Fitting a nanobody to a thioredoxin-like domain

How does a binder grip a surface where an aromatic ring lies among lysines and acidic side chains? It must cover the nonpolar carbon without leaving charges and polar groups stranded, away from both water and partners. This is the problem posed by a thioredoxin-like fold domain-containing protein from Nitidulidae, the sap beetles. All structures and binding effects here come from computation, not measurement.

Target: MDTLTGCQVLKKDGKLKNAEDILNPKITTVIYLFTAGHVTGRDIVLKTLKKVYHESKRRGGSWEVFFVSSDKSEEAFKAEFFSDKHGNWYALPYNDPRCEELRYKYNISSLPNVVVVRTDGEVVTLNGREDLESIGINVIVTWG

Starting nanobody: EVQLVESGGGLVQAGGSLRLSCVASGIIIEDHAMAWYRQPPGNERDWVATIVGDFTIYADSVKGRFTVSRDNAKNTLYLQMNSLEPEDTATYYCWDVADEIWGQGTLVTVSS

Predicted starting complex, target first:
Amino acid sequence: MDTLTGCQVLKKDGKLKNAEDILNPKITTVIYLFTAGHVTGRDIVLKTLKKVYHESKRRGGSWEVFFVSSDKSEEAFKAEFFSDKHGNWYALPYNDPRCEELRYKYNISSLPNVVVVRTDGEVVTLNGREDLESIGINVIVTWG
Amino acid sequence: EVQLVESGGGLVQAGGSLRLSCVASGIIIEDHAMAWYRQPPGNERDWVATIVGDFTIYADSVKGRFTVSRDNAKNTLYLQMNSLEPEDTATYYCWDVADEIWGQGTLVTVSS
């Protein structure tokens, strides 16, 4: 899994960081969050992901979340990412070419979508949205 | 420890103006993404405005009437509210985006 190699990502303080510095050896699991501010149904997915992400950090933090926006303007992207609906995680910059690469790689055809992968490339689930909707915070067990 | 203290709320007539302040300690406001939220009586908190670096973003319901700004020398976030309507009645909170820290709130009541 080297899609984020050389990528800068946006933190919720408004500053950019190198993805390599974030994905230190403690991080074993990457969660790609595919959505946008206008997407119907994103609220329950975001609310649940925020809860389980917080619990993951409390347990020592081996997960990291990257928002991959399909917002239609940079203003819409910023309004969405910097809202209280998103956890204290990261976003790919607006219009970063890796956004399209990730959507292609994981065959993203509907939003919201959540893909969970290990840093070694193993796909944990392509159906993370459905997991969050059906079993809620129990994904902390099933996603591992 | 980060603390945020809002002030400047009060009773104002419809059509009036009010400026809210949020004084921060434990952070340098210039380096943080900051936001204003409001909670109307009996309702959930609604997003009002966000400031990140030099960019500002507003909820549609307040665009053109409200302005968020900073005074970095005073470590203070402001919300200038113009053309106030009874629907703007709420407790207003400032919020530190990254630290997820809320202030105590300041009540704004807009009478008709």
């Amino acid at each position: 899994m080297d899609t984020l190699t050389g990528c800068q990502v946006l933190k919720k303080d408004g500053k950019l960081k190198n993805a390599e510095d974030i994905l230190n050896p403690k991080i074993t699991t990457v969660i790609y969050l595919f959505t946008a501010g206008h997407v119907t149904g994103r609220d329950i997915v975001l609310k649940t992901l925020k809860k389980v992400y917080h619990e993951s950090k409390r347990r020592g933090g081996s997960w990291e979340v990257f928002f991959v926006s399909s917002d239609k303007s940079e203003e819409a992207f910023k309004a969405e990412f910097f809202s209280d609906k998103h956890g204290n995680w990261y976003a790919l910059p607006y219009n970063d070419p890796r956004c399209e690469e990730l959507r292609y790689k994981y065959n993203i055809s509907s939003l919201p979508n959540v893909v969970v992968v290990r840093t070694d490339g193993e796909v944990v689930t392509l159906n993370g949205r459905e997991d969050l909707e059906s079993i809620g915070i129990n994904v902390i067990v099933t996603w591992g | 420890e980060v603390q945020l203290v809002e002030s400047g709320g009060g009773l104002v007539q419809a059509g009036g103006s009010l400026r809210l302040s949020c004084v921060a300690s434990g952070i340098i406001i210039e380096d943080h993404a900051m936001a204003w939220y409001r909670q109307p009586p009996g309702n959930e908190r609604d997003w009002v405005a966000t400031i990140v670096g030099d960019f500002t973003i507003y909820a549609d319901s307040v665009k053109g009437r409200f302005t968020v700004s900073r005074d970095n020398a005073k470590n203070t976030l402001y919300l200038q509210m113009n053309s106030l309507e009874p629907e703007d009645t709420a407790t207003y909170y400032c919020w530190d985006v990254a630290d997820e820290i809320w202030g105590q709130g300041t009540l704004v009541t807009v009478s008709s």

Residues are numbered sequentially along each chain, not by an antibody scheme. The site combines helical residues of the target, including E75, K78, A79 and F82, with loop residues such as K12, D13, S83, D84 and N88. Every substitution is in the nanobody, and each mutant is made from and compared with the incumbent, the best design so far.

1. In CDR2, F55 grazes the target's K78, while V97 in CDR3 rests on its K12 and F82. Is F55Q with V97D a good idea for binding? A bad one: predicted affinity falls sharply, and no reliable pose emerges. A carboxylate beside the F82 ring and near the target's acidic D13 may be costly, but the two substitutions cannot be separated.

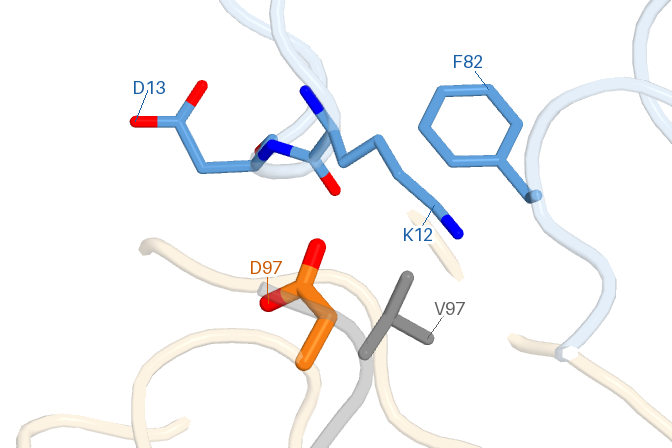
V97D overlaid on the earlier pose near K12, D13 and F82, with the old side chain in gray, the new one in orange and target residues in blue. In every panel, a dashed line is a polar contact in that particular model; a bond that most other predictions lack is treated as absent in the text.

2. F55Y adds a hydroxyl to the ring that brushes the target's K78. Is predicted binding lower or higher? Much lower, and the nanobody finds no dependable placement. So faint an original contact does not explain so large a loss.

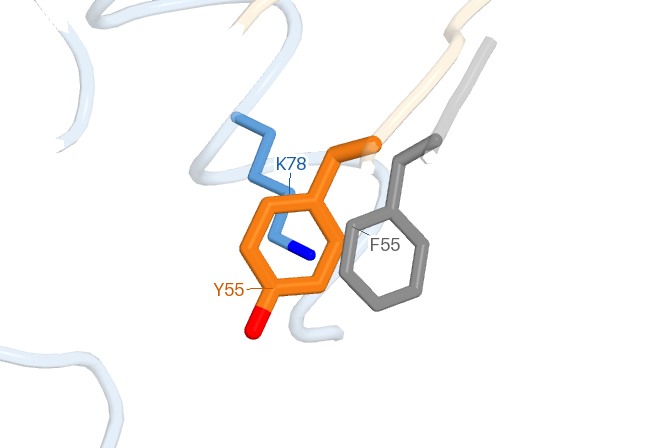
F55Y beside the target's K78.

3. V97L lengthens the side chain lying against the target's K12 and F82. What consequence does it have? Modelled binding becomes weaker, and the pose is uncertain. Leucine is hydrophobic like valine, so its different branching may be what fits poorly.

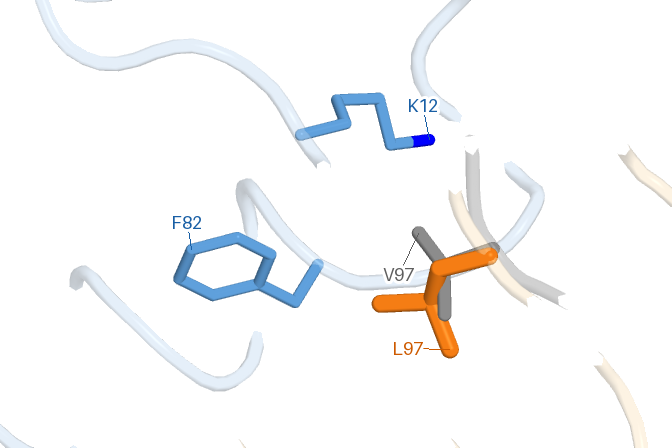
V97L with the target's K12 and F82.

4. V97W puts an indole in place of the same valine, next to the target's K12 and F82. Does the mutant hold on as well as before? Yes, and it is predicted to hold far better, becoming the incumbent. The pose shifts: W97 lies against K12 and N88 and makes a backbone hydrogen bond to N88. The nanobody's W47 gains the target's S83 and D84, and its F55 gains A79. Meanwhile its A33 leaves F82, I57 leaves K78, and Y37 loses a hydrogen bond to the D84 backbone. The broad ring probably supports a different seating that leucine cannot.

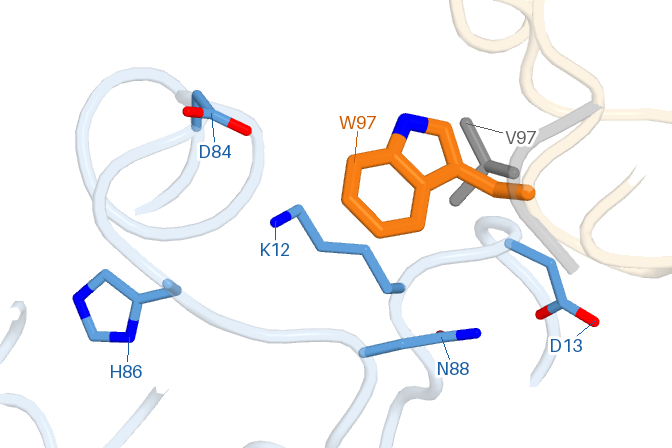
V97W with the old binder overlaid on the new pose, near the target's K12, D13, D84, H86 and N88.

5. F55 now covers the target's K78, A79 and F82, while D99 in CDR3 has no steady partner. What is the impact of F55L with D99N? Computed binding strength decreases. L55 retains only K78, and N99 also lacks a lasting contact. Reduced coverage of the helix may matter in this pose, although removing the charge at 99 could contribute.

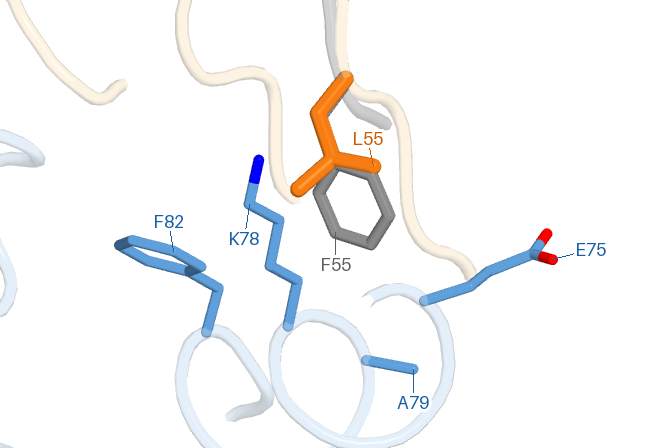
F55L against the target's E75, K78, A79 and F82.

6. A33 in CDR1 touches the target's D13, and I57 in CDR2 lies on its A79 and F82. Is A33G with I57R a good idea or a bad one? Bad: expected affinity drops steeply, with no credible docking. Glycine removes a packing group and arginine brings charge to a nonpolar patch, so either could be responsible.

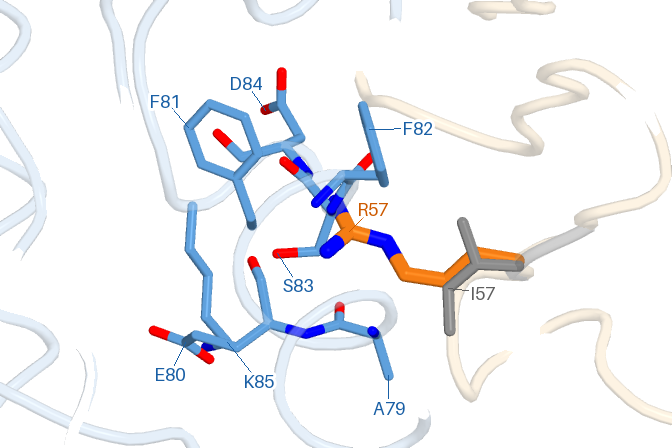
I57R overlaid on the earlier pose, along the target's A79 to K85.

7. A33 still touches the target's D13, and W97 sits against its K12 and N88. Is predicted binding lower or higher after A33P with W97V? Higher, so this mutant takes over as the incumbent. The pose shifts again, with P33 contacting both D13 and F82, and V97 returning to K12 and F82. The nanobody's Y37 recovers its bond to the D84 backbone, I57 reaches E75, and W47 trades S83 and D84 for A79, which F55 gives up. Since the mutant differs from the start only by A33P, proline accounts for the gain over that design. Its ring may fill the space beside F82 while stiffening CDR1.

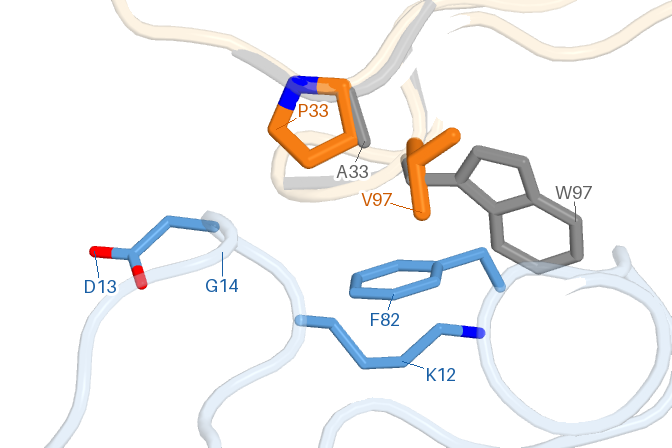
W97V and A33P with the old binder overlaid on the new pose, near the target's K12, D13, G14 and F82.

8. In CDR3, A98 nestles against the target's D13 and hydrogen-bonds to N88 through its backbone, while E100 forms a salt bridge with the target's K50. What follows from A98S with E100D? Predicted binding becomes much weaker, and no convincing pose remains. Serine makes a snug methyl polar, and aspartate may be too short to reach K50, but neither is tested alone.

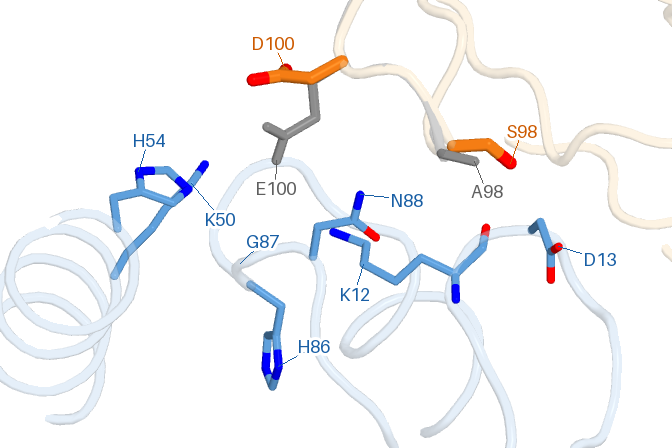
A98S and E100D overlaid on the earlier pose, near the target's D13, K50 and N88.

9. I28 in CDR1 has no consistent contact, whereas A98 meets the target's D13 and N88. Does the mutant carrying I28T and A98G hold on as well? No, it holds far less well in the model. G98 keeps the backbone bond to N88 but loses the packing on D13, and T28 makes no steady contact. The missing methyl and a looser loop are plausible causes, though an indirect effect of T28 remains possible.

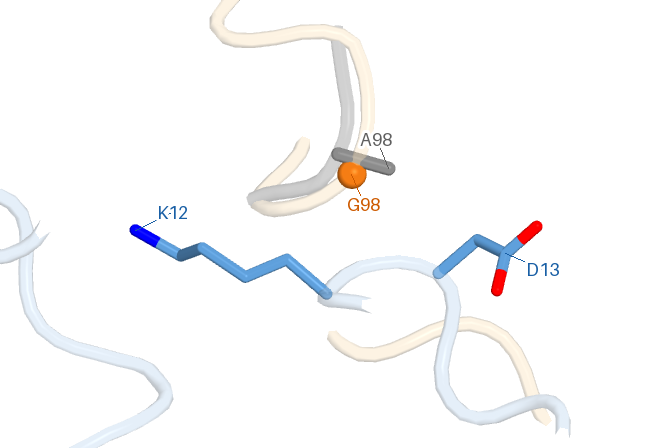
A98G beside the target's K12 and D13.

10. P33 and the CDR2 residue V52 both press on the target's F82, and P33 also touches D13. What impact do P33G and V52G have together? Computed binding strength decreases greatly, leaving no trustworthy pose. Removing both side chains presumably uncovers F82 and makes both loops more flexible.

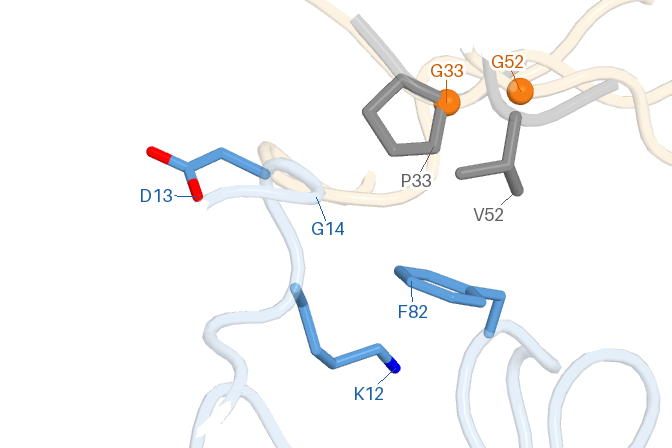
P33G and V52G overlaid on the earlier pose, near the target's K12, D13, G14 and F82.

11. V52 contacts the target's F82, and F55 now lies along its E75 and K78. Is V52L with F55N a good idea? Neither good nor bad: predicted binding holds steady, and the incumbent stays. L52 reaches K78 as well as F82, N55 only skims K78, and the nanobody's K63 gains a salt bridge with E75. These gains may offset the loss of the ring.

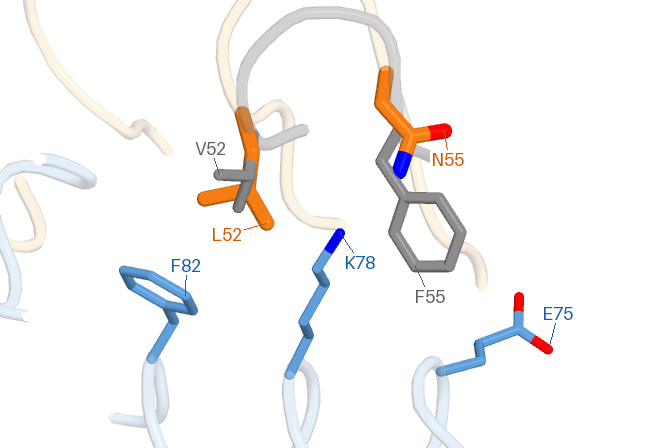
V52L and F55N with the target's E75, K78 and F82.

12. F55 shares the target's E75 and K78 with I57, which also covers A79. Is binding lower or higher after F55M with I57L? Neither: the prediction is essentially the same, and the incumbent is kept. M55 touches only K78, while L57 preserves all of isoleucine's contacts. In this pose, position 55 apparently need not be aromatic.

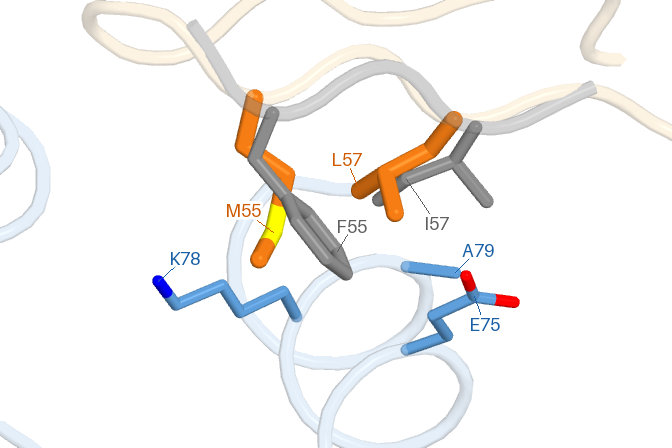
I57L and F55M with the target's E75, K78 and A79.

13. What consequence does I57M alone have, given that isoleucine spans the target's E75, K78 and A79? Modelled binding becomes weaker. M57 loses E75, and the nanobody's W47 slips off A79. A branched hydrocarbon may fit this helix better than a flexible, unbranched chain.

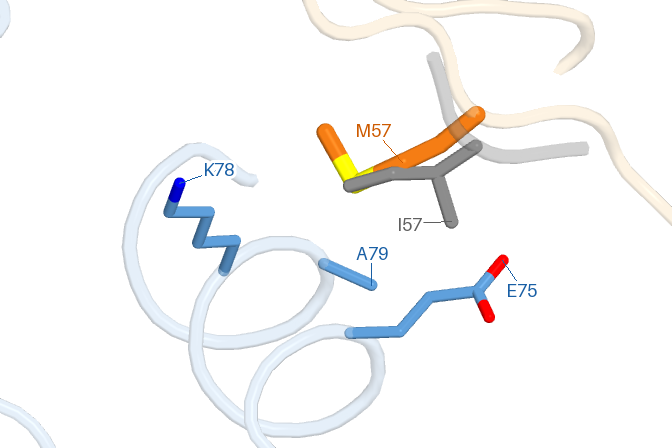
I57M against the target's E75, K78 and A79.

14. A98N enlarges the residue that abuts the target's D13 and bonds to its N88. Does the mutant still hold on as well? No, its predicted grip is far poorer, and its placement is unresolved. Taken with the serine and glycine mutants, this suggests a space suited to a methyl group.

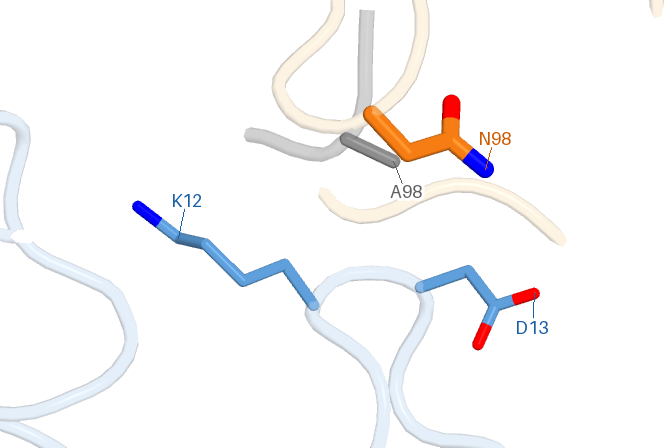
A98N near the target's K12 and D13.

15. T50 in CDR2 makes only glancing contact with the target's F82. What is the impact of T50I? Expected binding strength is about unaffected, so the substitution is not kept. I50 packs against both A79 and F82, yet the added contact brings no evident benefit.

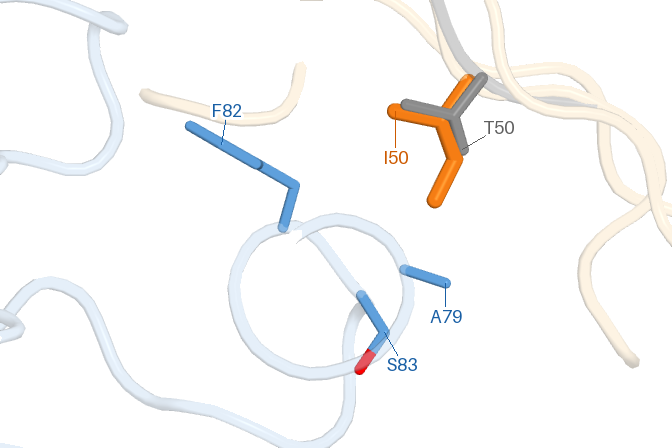
T50I with the target's A79, F82 and S83.

16. E100K reverses the charge that pairs with the target's K50. Good idea or bad? Bad: predicted affinity plunges, and the complex has no well-defined pose. Replacing an attraction with repulsion between two lysines is the likely reason.

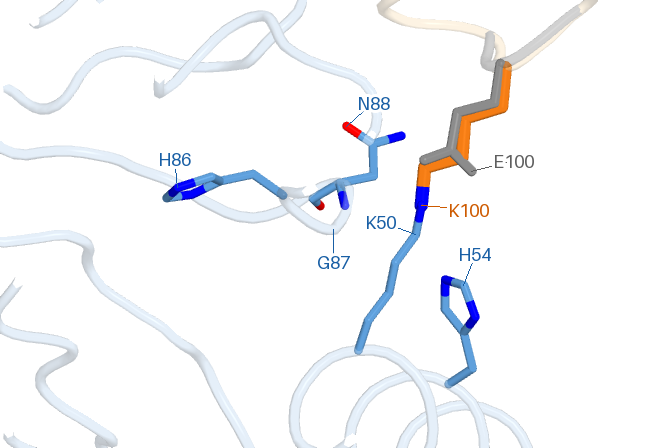
E100K overlaid on the earlier pose, near the target's K50, H54 and N88.

The best design overall is mutant 7, which carries only A33P relative to the start. It is predicted to bind far better than the starting nanobody, with moderate confidence in the modelled interface.

Final nanobody: EVQLVESGGGLVQAGGSLRLSCVASGIIIEDHPMAWYRQPPGNERDWVATIVGDFTIYADSVKGRFTVSRDNAKNTLYLQMNSLEPEDTATYYCWDVADEIWGQGTLVTVSS

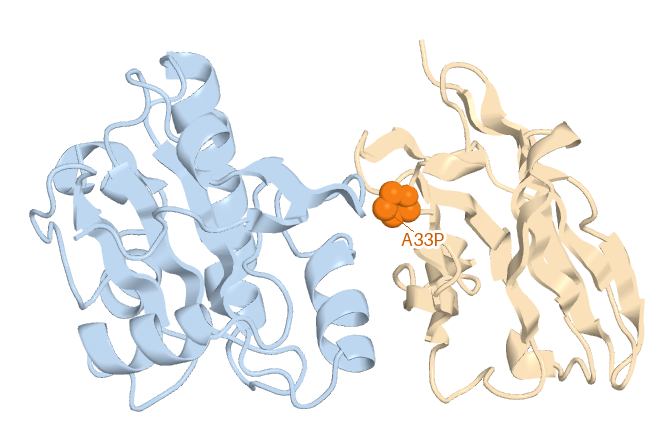
The final complex, with the target in pale blue, the nanobody in pale orange and the side chain that differs from the start as orange spheres.

What does this target want from a binder? The predictions favor nonpolar side chains around its F82: proline at nanobody position 33, valine or possibly leucine at 52, and valine at 97. Tryptophan at 97 helps in a different pose but is untested alongside P33. They also favor a branched hydrophobe at 57 on the helix, alanine at 98 against D13, and glutamate at 100 opposite K50. The nanobody's Y37, W47, W95 and W102 complete the interface around the target's A79, S83 and D84, though none is varied here.

Position 50 accepts isoleucine, and 55 tolerates methionine or asparagine in the combinations tried. The predictions argue against tyrosine at 55, methionine at 57, leucine at 97, asparagine at 98 and lysine at 100. On the less certain evidence of paired substitutions, they also disfavor glycine at the packing positions and new charges beside F82.